The target is an MmcQ/YjbR family DNA-binding protein from Chromobacteriaceae.

Target sequence: MFHVKPDLADLEHCALALPGATLDVKWGDVRVASVDGRMFATFHREVVAYKVAPDDFLALSGLPGVRPAPYLARARWIAVSDCSALTMTDLKAGLATSWKLVVQKLPRARRAFYSRPSSEAEREGE

Starting minibinder sequence: SEAEWRRKFEDFARWARESFADIMDPAEIEAYVRISERVAREEGARAGYNALHSFILEALGVPQ

Backbone model:
């Protein structure tokens, strides 16, 4: 049985749709998604790596095709090379969560550019 | 050329320090960058660049 490879182009498109996201090719061959100059996802060959919520890290890391990004485990990044357990829909939601987690660590003044209340609540303010 | 690779390597090293500062122990990224800088001095800037590139791919979970 063959691995179920993530469709990186589709995931990159999804990442670029997030507010303020940019995609750059770095180091000759790694595609890096950033918001406000901070990485939230990387794409290389068949691997997507991104930040996850602390409560999800251990559970996700134990899934087939998923492991902690080796040197980024303290920051709770996972590397996904097979989407048999985490489907493409799950990966797209994961990219949005990574974006949110990175934005939430920005200084308060910077967060205002990207933070949004729920779609039901309109907030006026600075 | 060596000059072109020197500039690429120096940009990469600066970017690596900056990009991983919030997601890796700063001492750890600094140690790997310094190893790569030594390789660049001893074996040439392209070799230094490739050493740092391998570390970054490993950190991101990319098989090599």
């Amino acid at each position: 049985m063959f691995h179920v490879k993530p469709d990186l182009a589709d995931l990159e498109h999804c990442a670029l749709a997030l507010p303020g996201a940019t995609l750059d090719v770095k180091w000759g061959d790694v595609r890096v998604a950033s918001v406000d100059g901070r990485m939230f996802a990387t794409f290389h060959r068949e691997v997507v790596a991104y930040k996850v919520a602390p409560d999800d890290f251990l559970a996700l890391s134990g899934l087939p095709g998923v492991r902690p990004a080796p040197y980024l485990a303290r920051a709770r990044w996972i590397a996904v090379s097979d989407c048999s357990a985490l489907t493409m829909t799950d990966l797209k939601a994961g990219l949005a969560t990574s974006w949110k987690l990175v934005v939430q660590k920005l200084p308060r003044a910077r967060r205002a550019f990207y933070s949004r209340p729920s779609s039901e609540a309109e907030r006026e303010g600075e | 050329s060596e000059a072109e690779w020197r500039r690429k390597f120096e940009d990469f090293a600066r970017w690596a320090r900056e990009s991983f500062a919030d997601i890796m122990d700063p001492a750890e990224i600094e140690a790997y960058v310094r190893i790569s800088e030594r390789v660049a001095r001893e074996e040439g800037a392209r070799a230094g660049y490739n050493a740092l590139h391998s570390f970054i791919l490993e950190a991101l979970g990319v098989p090599q």

All structures and effects on binding described here come from computer modelling, and none has been measured.

## Mutant 1: position 24

What happens when a binder loop takes the mutation M to Q at position 24?

Prediction: The mutant scores below the starting design, which remains the running best. M24 rests against the target's L72, whereas Q24 cannot be placed with any certainty. Glutamine has nearly the reach of methionine, but its polar amide is probably a poorer partner for leucine.

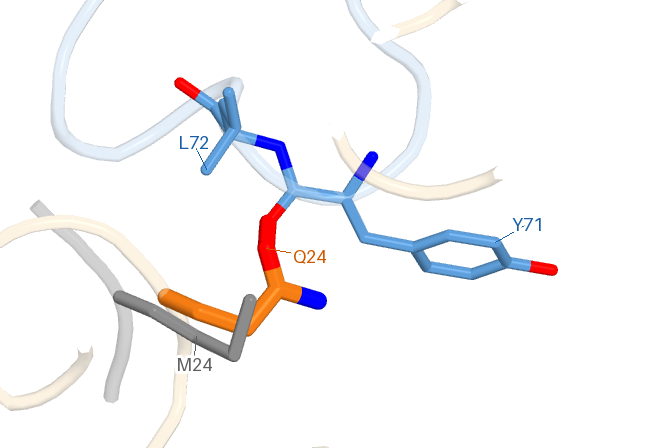
M to Q at position 24 beside target Y71 and L72, with the old side chain in gray, the new one in orange and target residues in blue. Dashes in these pictures mark polar contacts in a single prediction; the text follows the consensus of the predictions, so the two can differ.

## Mutant 2: position 15

How does the binder fare with W to S at position 15, in its first helix?

Prediction: Predicted affinity rises sharply, and S15 joins the running best. W15 lies against the target's K26, W27 and M39, while the much smaller serine forms a hydrogen bond to W27. Elsewhere, binder S19 gains a hydrogen bond to target K26, and binder Y32 gains one to target Y71. Binder Y49 and H53 lose their bonds to the backbone of the target's W27–G28 loop. Removing the bulky ring may let the helix settle into a better fit.

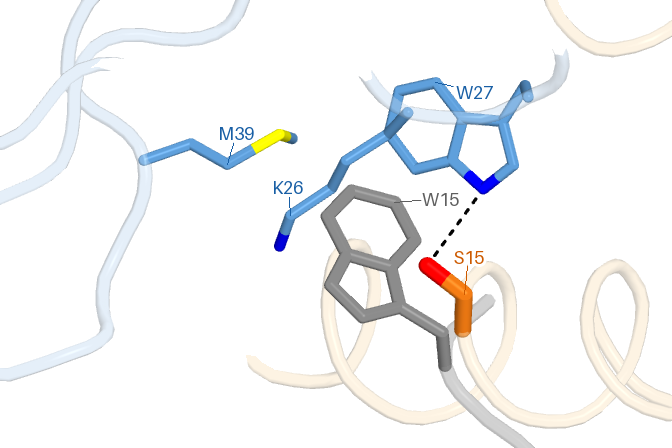
W to S at position 15, with target K26, W27 and M39.

## Mutant 3: positions 20 and 58

What follows from pairing F to L at position 20, in the first helix, with E to R at position 58, in the third?

Prediction: The pair is predicted to bind more weakly than the running best and is dropped. L20 keeps the phenylalanine's contacts with target W27 and M39 but no longer reaches L72. R58 still leans on target Y71, without the glutamate's hydrogen bond. New contacts elsewhere, including binder L60 with target V30, do not make up the difference. Either mutation could be responsible.

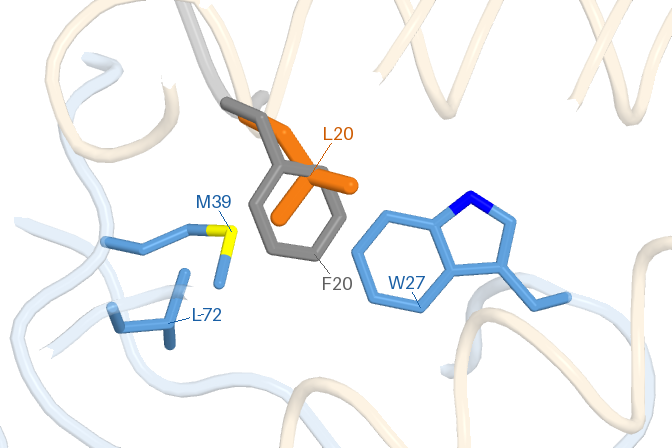
F to L at position 20, with target W27, M39 and L72.

## Mutant 4: position 53

What is the effect of H to S at position 53, in the third helix?

Prediction: Predicted affinity falls, so the running best keeps H53. The histidine forms a hydrogen bond with the target's D29, while serine makes no lasting contact with the target. Serine can also donate a hydrogen bond, but it is probably too short to span this gap.

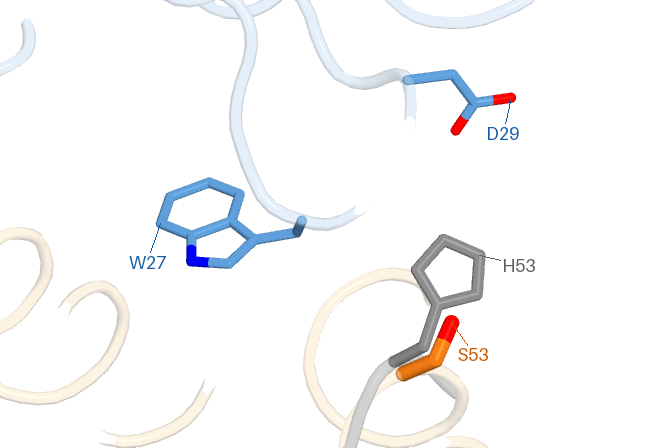
H to S at position 53, with target W27 and D29.

## Mutant 5: positions 22 and 56

Where does a mutant rank with D to N at position 22, in the loop after the first helix, and I to E at position 56, in the third helix?

Prediction: It scores far below the running best, and neither mutation is kept. D22 forms a salt bridge with target R38, which the neutral N22 only grazes. E56 still meets target W27, but offers the ring a charged side chain in place of a hydrocarbon. Losing an ion pair and partly burying a carboxylate are both plausible costs, and this mutant cannot separate them.

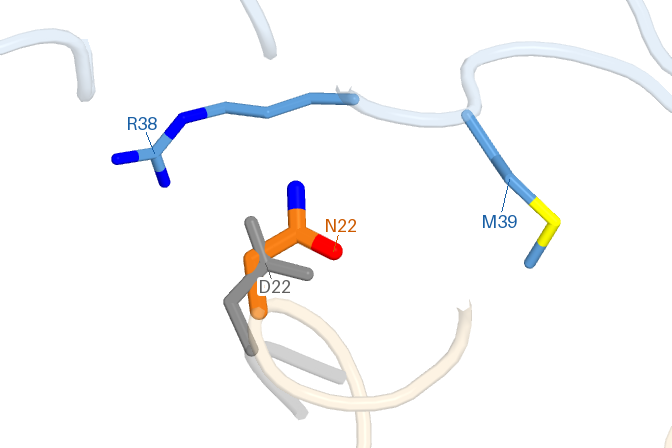
D to N at position 22, with target R38 and M39.

## Mutant 6: position 22

And what about D to Y at position 22, on its own?

Prediction: Predicted affinity is about the same, and D22 stays in the running best. Tyrosine lies against target R38 in place of the salt bridge. Binder I23 trades target A75 for M39, while target Y71 gains contact with binder M24 and loses it with binder Y32. The salt bridge thus looks replaceable, perhaps because an aromatic ring also pairs well with arginine. This casts some suspicion on E56 in the previous mutant, though N22 had no comparable contact to offer.

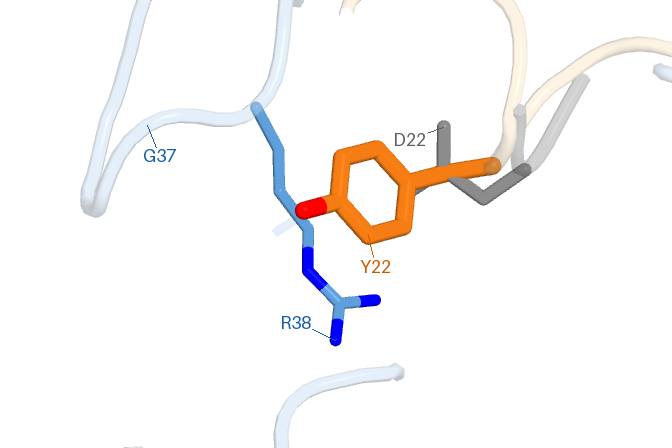
D to Y at position 22, with target G37 and R38.

## Mutant 7: position 12

Back in the first helix, what does F to M at position 12 do?

Prediction: The mutant outperforms the running best in silico, and M12 is carried forward. Both side chains sit against target W27, and binder H53 regains its hydrogen bond to that residue's backbone. Flexible methionine may fit around the tryptophan more easily than a rigid phenyl ring, while keeping the contact nonpolar.

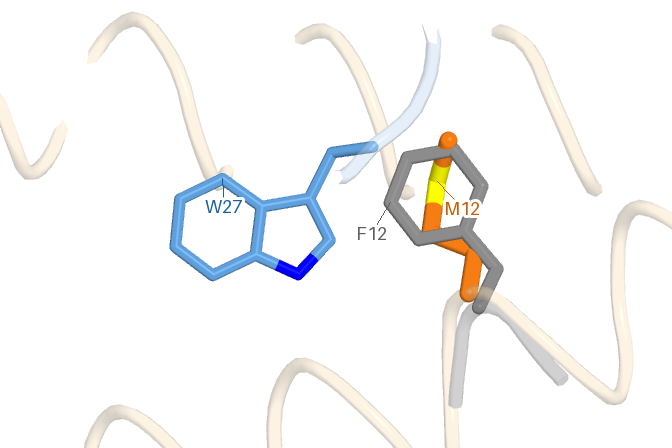
F to M at position 12, with target W27.

## Mutant 8: positions 20 and 59

How does the design respond to F to R at position 20 together with A to L at position 59, in the third helix?

Prediction: Predicted affinity is much lower, and the running best stands. R20 gives up the phenylalanine's contacts with target W27, M39 and L72 and lies beside target R38, positive charge against positive charge. The neighbouring binder S19 also loses its hold on target K26, W27 and M39. L59 touches target Y71, as alanine does. The contacts point to R20 as the likelier cause, although it is not tested alone.

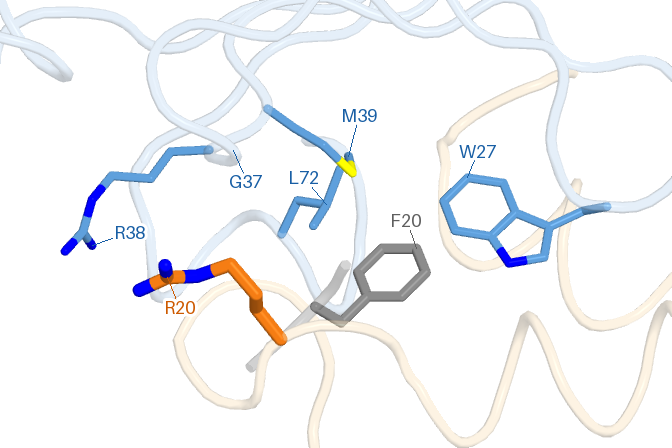
F to R at position 20, with target W27, G37, R38, M39 and L72.

## Mutant 9: positions 28 and 32

In the second helix, what comes of E to T at position 28 combined with Y to M at position 32?

Prediction: This mutant is predicted to bind more tightly and becomes the running best, with both mutations kept. Each position contacts target Y71 before and after, although M32 lacks the tyrosine's hydrogen bond. Binder M24 now reaches Y71 too, while binder F55 loses touch with it. The side chains around that ring may fit together better, but the contacts give no clear explanation, and neither mutation can take the credit alone.

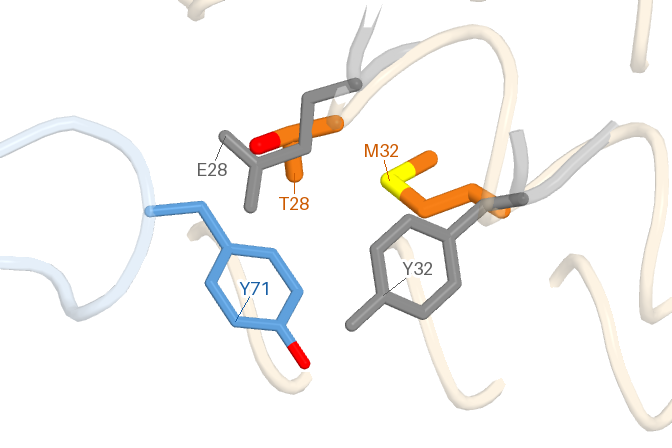
Y to M at position 32 and E to T at position 28, with target Y71.

## Mutant 10: positions 24 and 62

What if two loop residues change together, M to V at position 24 and V to A at position 62?

Prediction: The mutant underperforms the running best in silico and is set aside. V24 retains target L72 but loses Y71. Near the binder's C terminus, A62 retains target H44 but loses V47. Both replacements are nonpolar and shorter, so lost reach at either site could account for the decline.

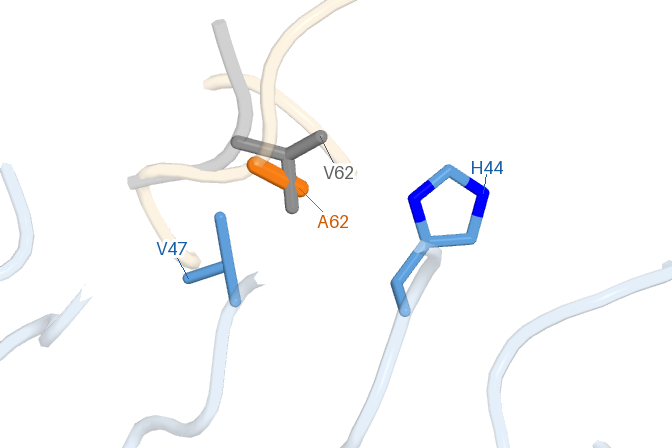
V to A at position 62, with target H44 and V47.

## Mutant 11: position 60

What should we expect from L to K at position 60, at the end of the third helix?

Prediction: Predicted affinity falls steeply, and L60 is retained. Leucine nestles against target V30 and T42; lysine keeps T42 but exchanges V30 for L72. A hydrogen bond appears between binder E58 and target Y71 without rescuing the mutant. The likely cost is drawing a charged amine away from water into largely nonpolar surroundings.

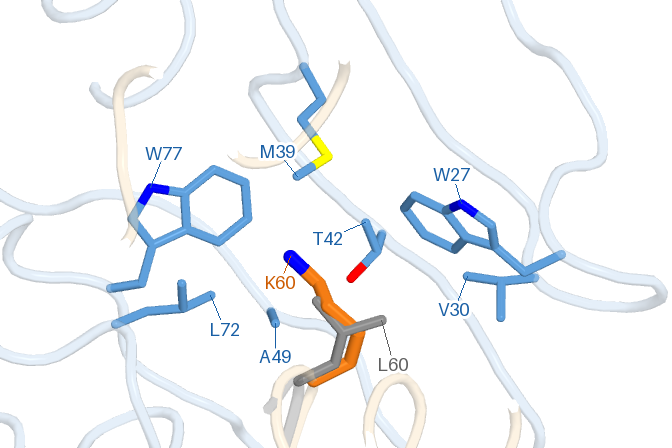
L to K at position 60, with target W27, V30, M39, T42, A49, L72 and W77.

## Mutant 12: position 24

How does M to R at position 24 compare with the running best?

Prediction: It is predicted to bind far more weakly and is not kept. M24 lies against target Y71 and L72, whereas arginine leaves both and merely brushes target R74. New contacts from binder D22 to target R38 and binder L60 to target W27 do not compensate. As with glutamine, lost nonpolar contact probably matters, and a positive charge near R74 may add to the penalty.

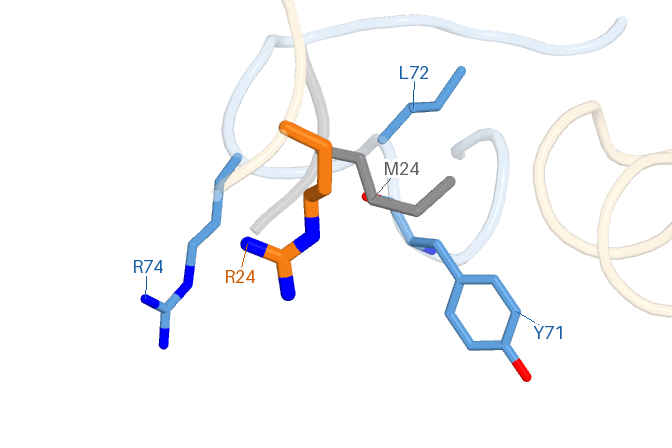
M to R at position 24, with target Y71, L72 and R74.

## Mutant 13: position 20

What happens when one ring replaces another, with F to H at position 20?

Prediction: The mutant scores far below the running best, so F20 stays. Phenylalanine spans target W27, M39 and L72, but histidine holds no stable contact with the target. Nearby, binder S19 loses target M39, and binder I23 shifts from target A75 to M39. This mutation isolates position 20 and suggests that the patch needs a large hydrophobic group, which the smaller, more polar imidazole cannot supply.

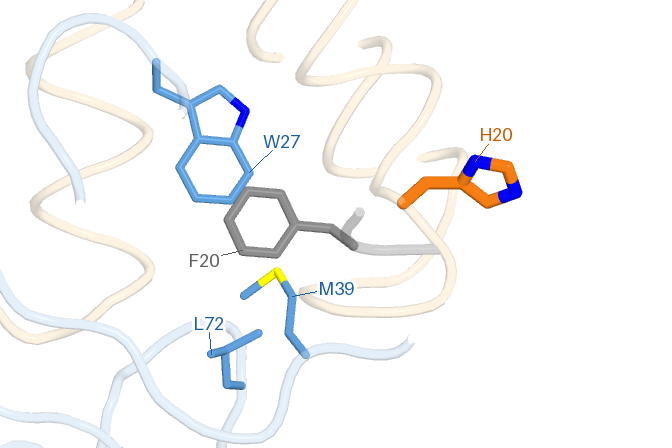
F to H at position 20, with target W27, M39 and L72.

## Mutant 14: positions 58 and 61

What is the result of E to S at position 58 along with G to S at position 61, just past the third helix?

Prediction: Predicted affinity is far lower, and both mutations are discarded. E58 rests on target Y71, while S58 only skims P70 and Y71. The backbone of G61 forms a hydrogen bond to target R67, which S61 exchanges for faint contact with V47 and P70. Binder M32 also loses target Y71. Glycine may permit a backbone turn that serine disfavors, but the shorter side chain at position 58 could matter as much.

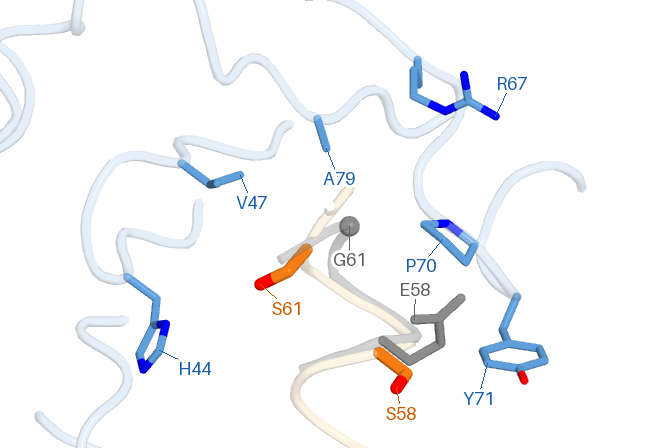
G to S at position 61 and E to S at position 58, with target H44, V47, R67, P70, Y71 and A79.

## Mutant 15: position 59

Where does A to I at position 59 leave the design?

Prediction: It scores about level with the running best, which keeps A59. Isoleucine preserves the contact with target Y71 and adds L72, while binder L60 picks up target W27. There seems to be room for a larger nonpolar side chain here, but the added contacts bring no clear advantage.

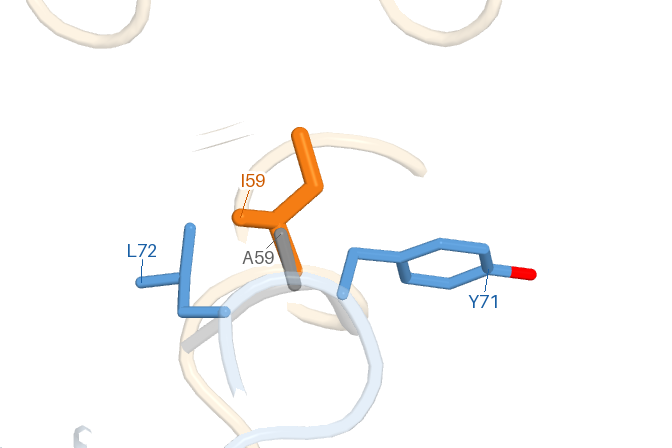
A to I at position 59, with target Y71 and L72.

## Mutant 16: position 63

In the binder's tail, what does P to W at position 63 change?

Prediction: The mutant underperforms in silico, leaving the running best as it is. Proline makes glancing contact with target V47, and tryptophan finds no settled place on the target. Binder E58 gains a hydrogen bond to target Y71, while binder M32 loses contact with that ring. These shifts do not readily explain the result; proline's rigidity may help to organize the tail.

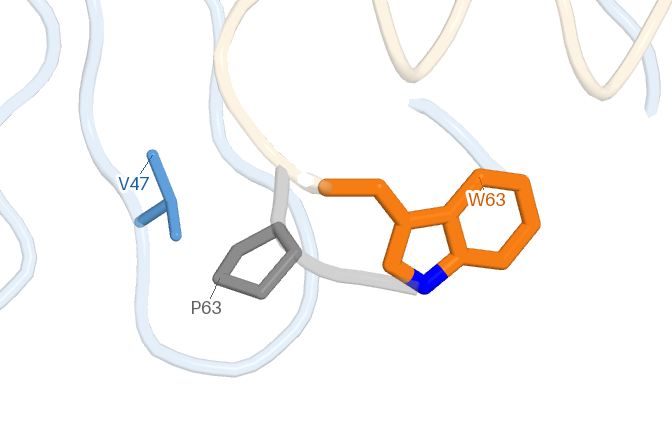
P to W at position 63, with target V47.

## Mutant 17: position 24

How does the loop respond to M to D at position 24?

Prediction: Predicted affinity is lower than for the running best, and M24 remains. Aspartate forms a salt bridge with target R74 but gives up Y71 and L72. Next door, binder I23 loses target L72 and A75 and gains M39. The ion pair apparently does not repay the lost nonpolar contacts, though it may explain why aspartate costs less than arginine here.

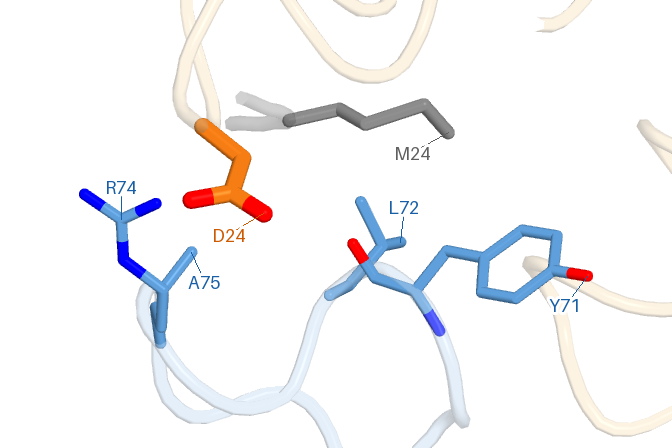
M to D at position 24, with target Y71, L72, R74 and A75.

## What this target wants

The overall best is mutant 9, which is predicted to bind far more tightly than the starting design. It carries F to M at position 12, W to S at position 15, E to T at position 28 and Y to M at position 32, and its interface is modelled with confidence.

Final sequence: SEAEWRRKFEDMARSARESFADIMDPATIEAMVRISERVAREEGARAGYNALHSFILEALGVPQ

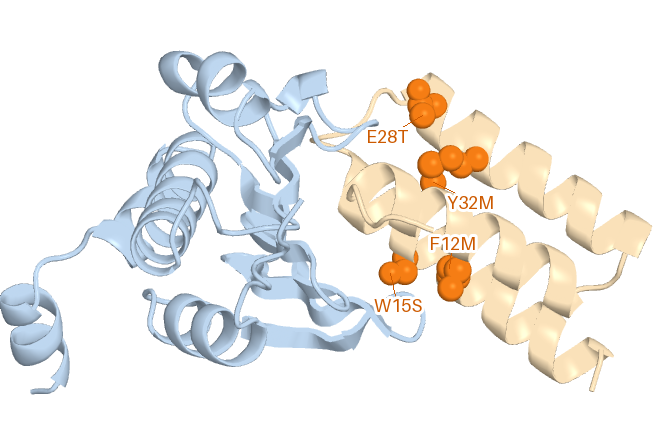
The final complex, with the target in pale blue, the binder in pale orange and side chains that differ from the start as orange spheres.

The predictions favor a binder that covers the target's W27, M39, Y71 and L72 with well-fitted nonpolar side chains. The clearest preferences are phenylalanine at position 20 and methionine at 24, along with leucine at 60 against target V30 and T42. Beside target W27, they favor a small hydrogen-bonding serine at 15 and a flexible methionine at 12 over the aromatic rings these replace. Around target Y71, binder T28 and M32 are favored as a pair.

Among the polar contacts, the predictions support histidine at 53, within reach of target D29. Position 22 accepts aspartate or tyrosine against target R38, and position 59 accepts alanine or isoleucine. Binder P63 is preferred to tryptophan, and I56, E58, G61 and V62 seem worth keeping, although the evidence for those four comes only from paired mutations.

The predictions disfavor polar or charged residues at positions 20 and 24, lysine at 60 and a bulky tryptophan at 15. Even a new salt bridge is predicted to be a poor trade when it costs the binder's loop its nonpolar contact with target Y71 and L72.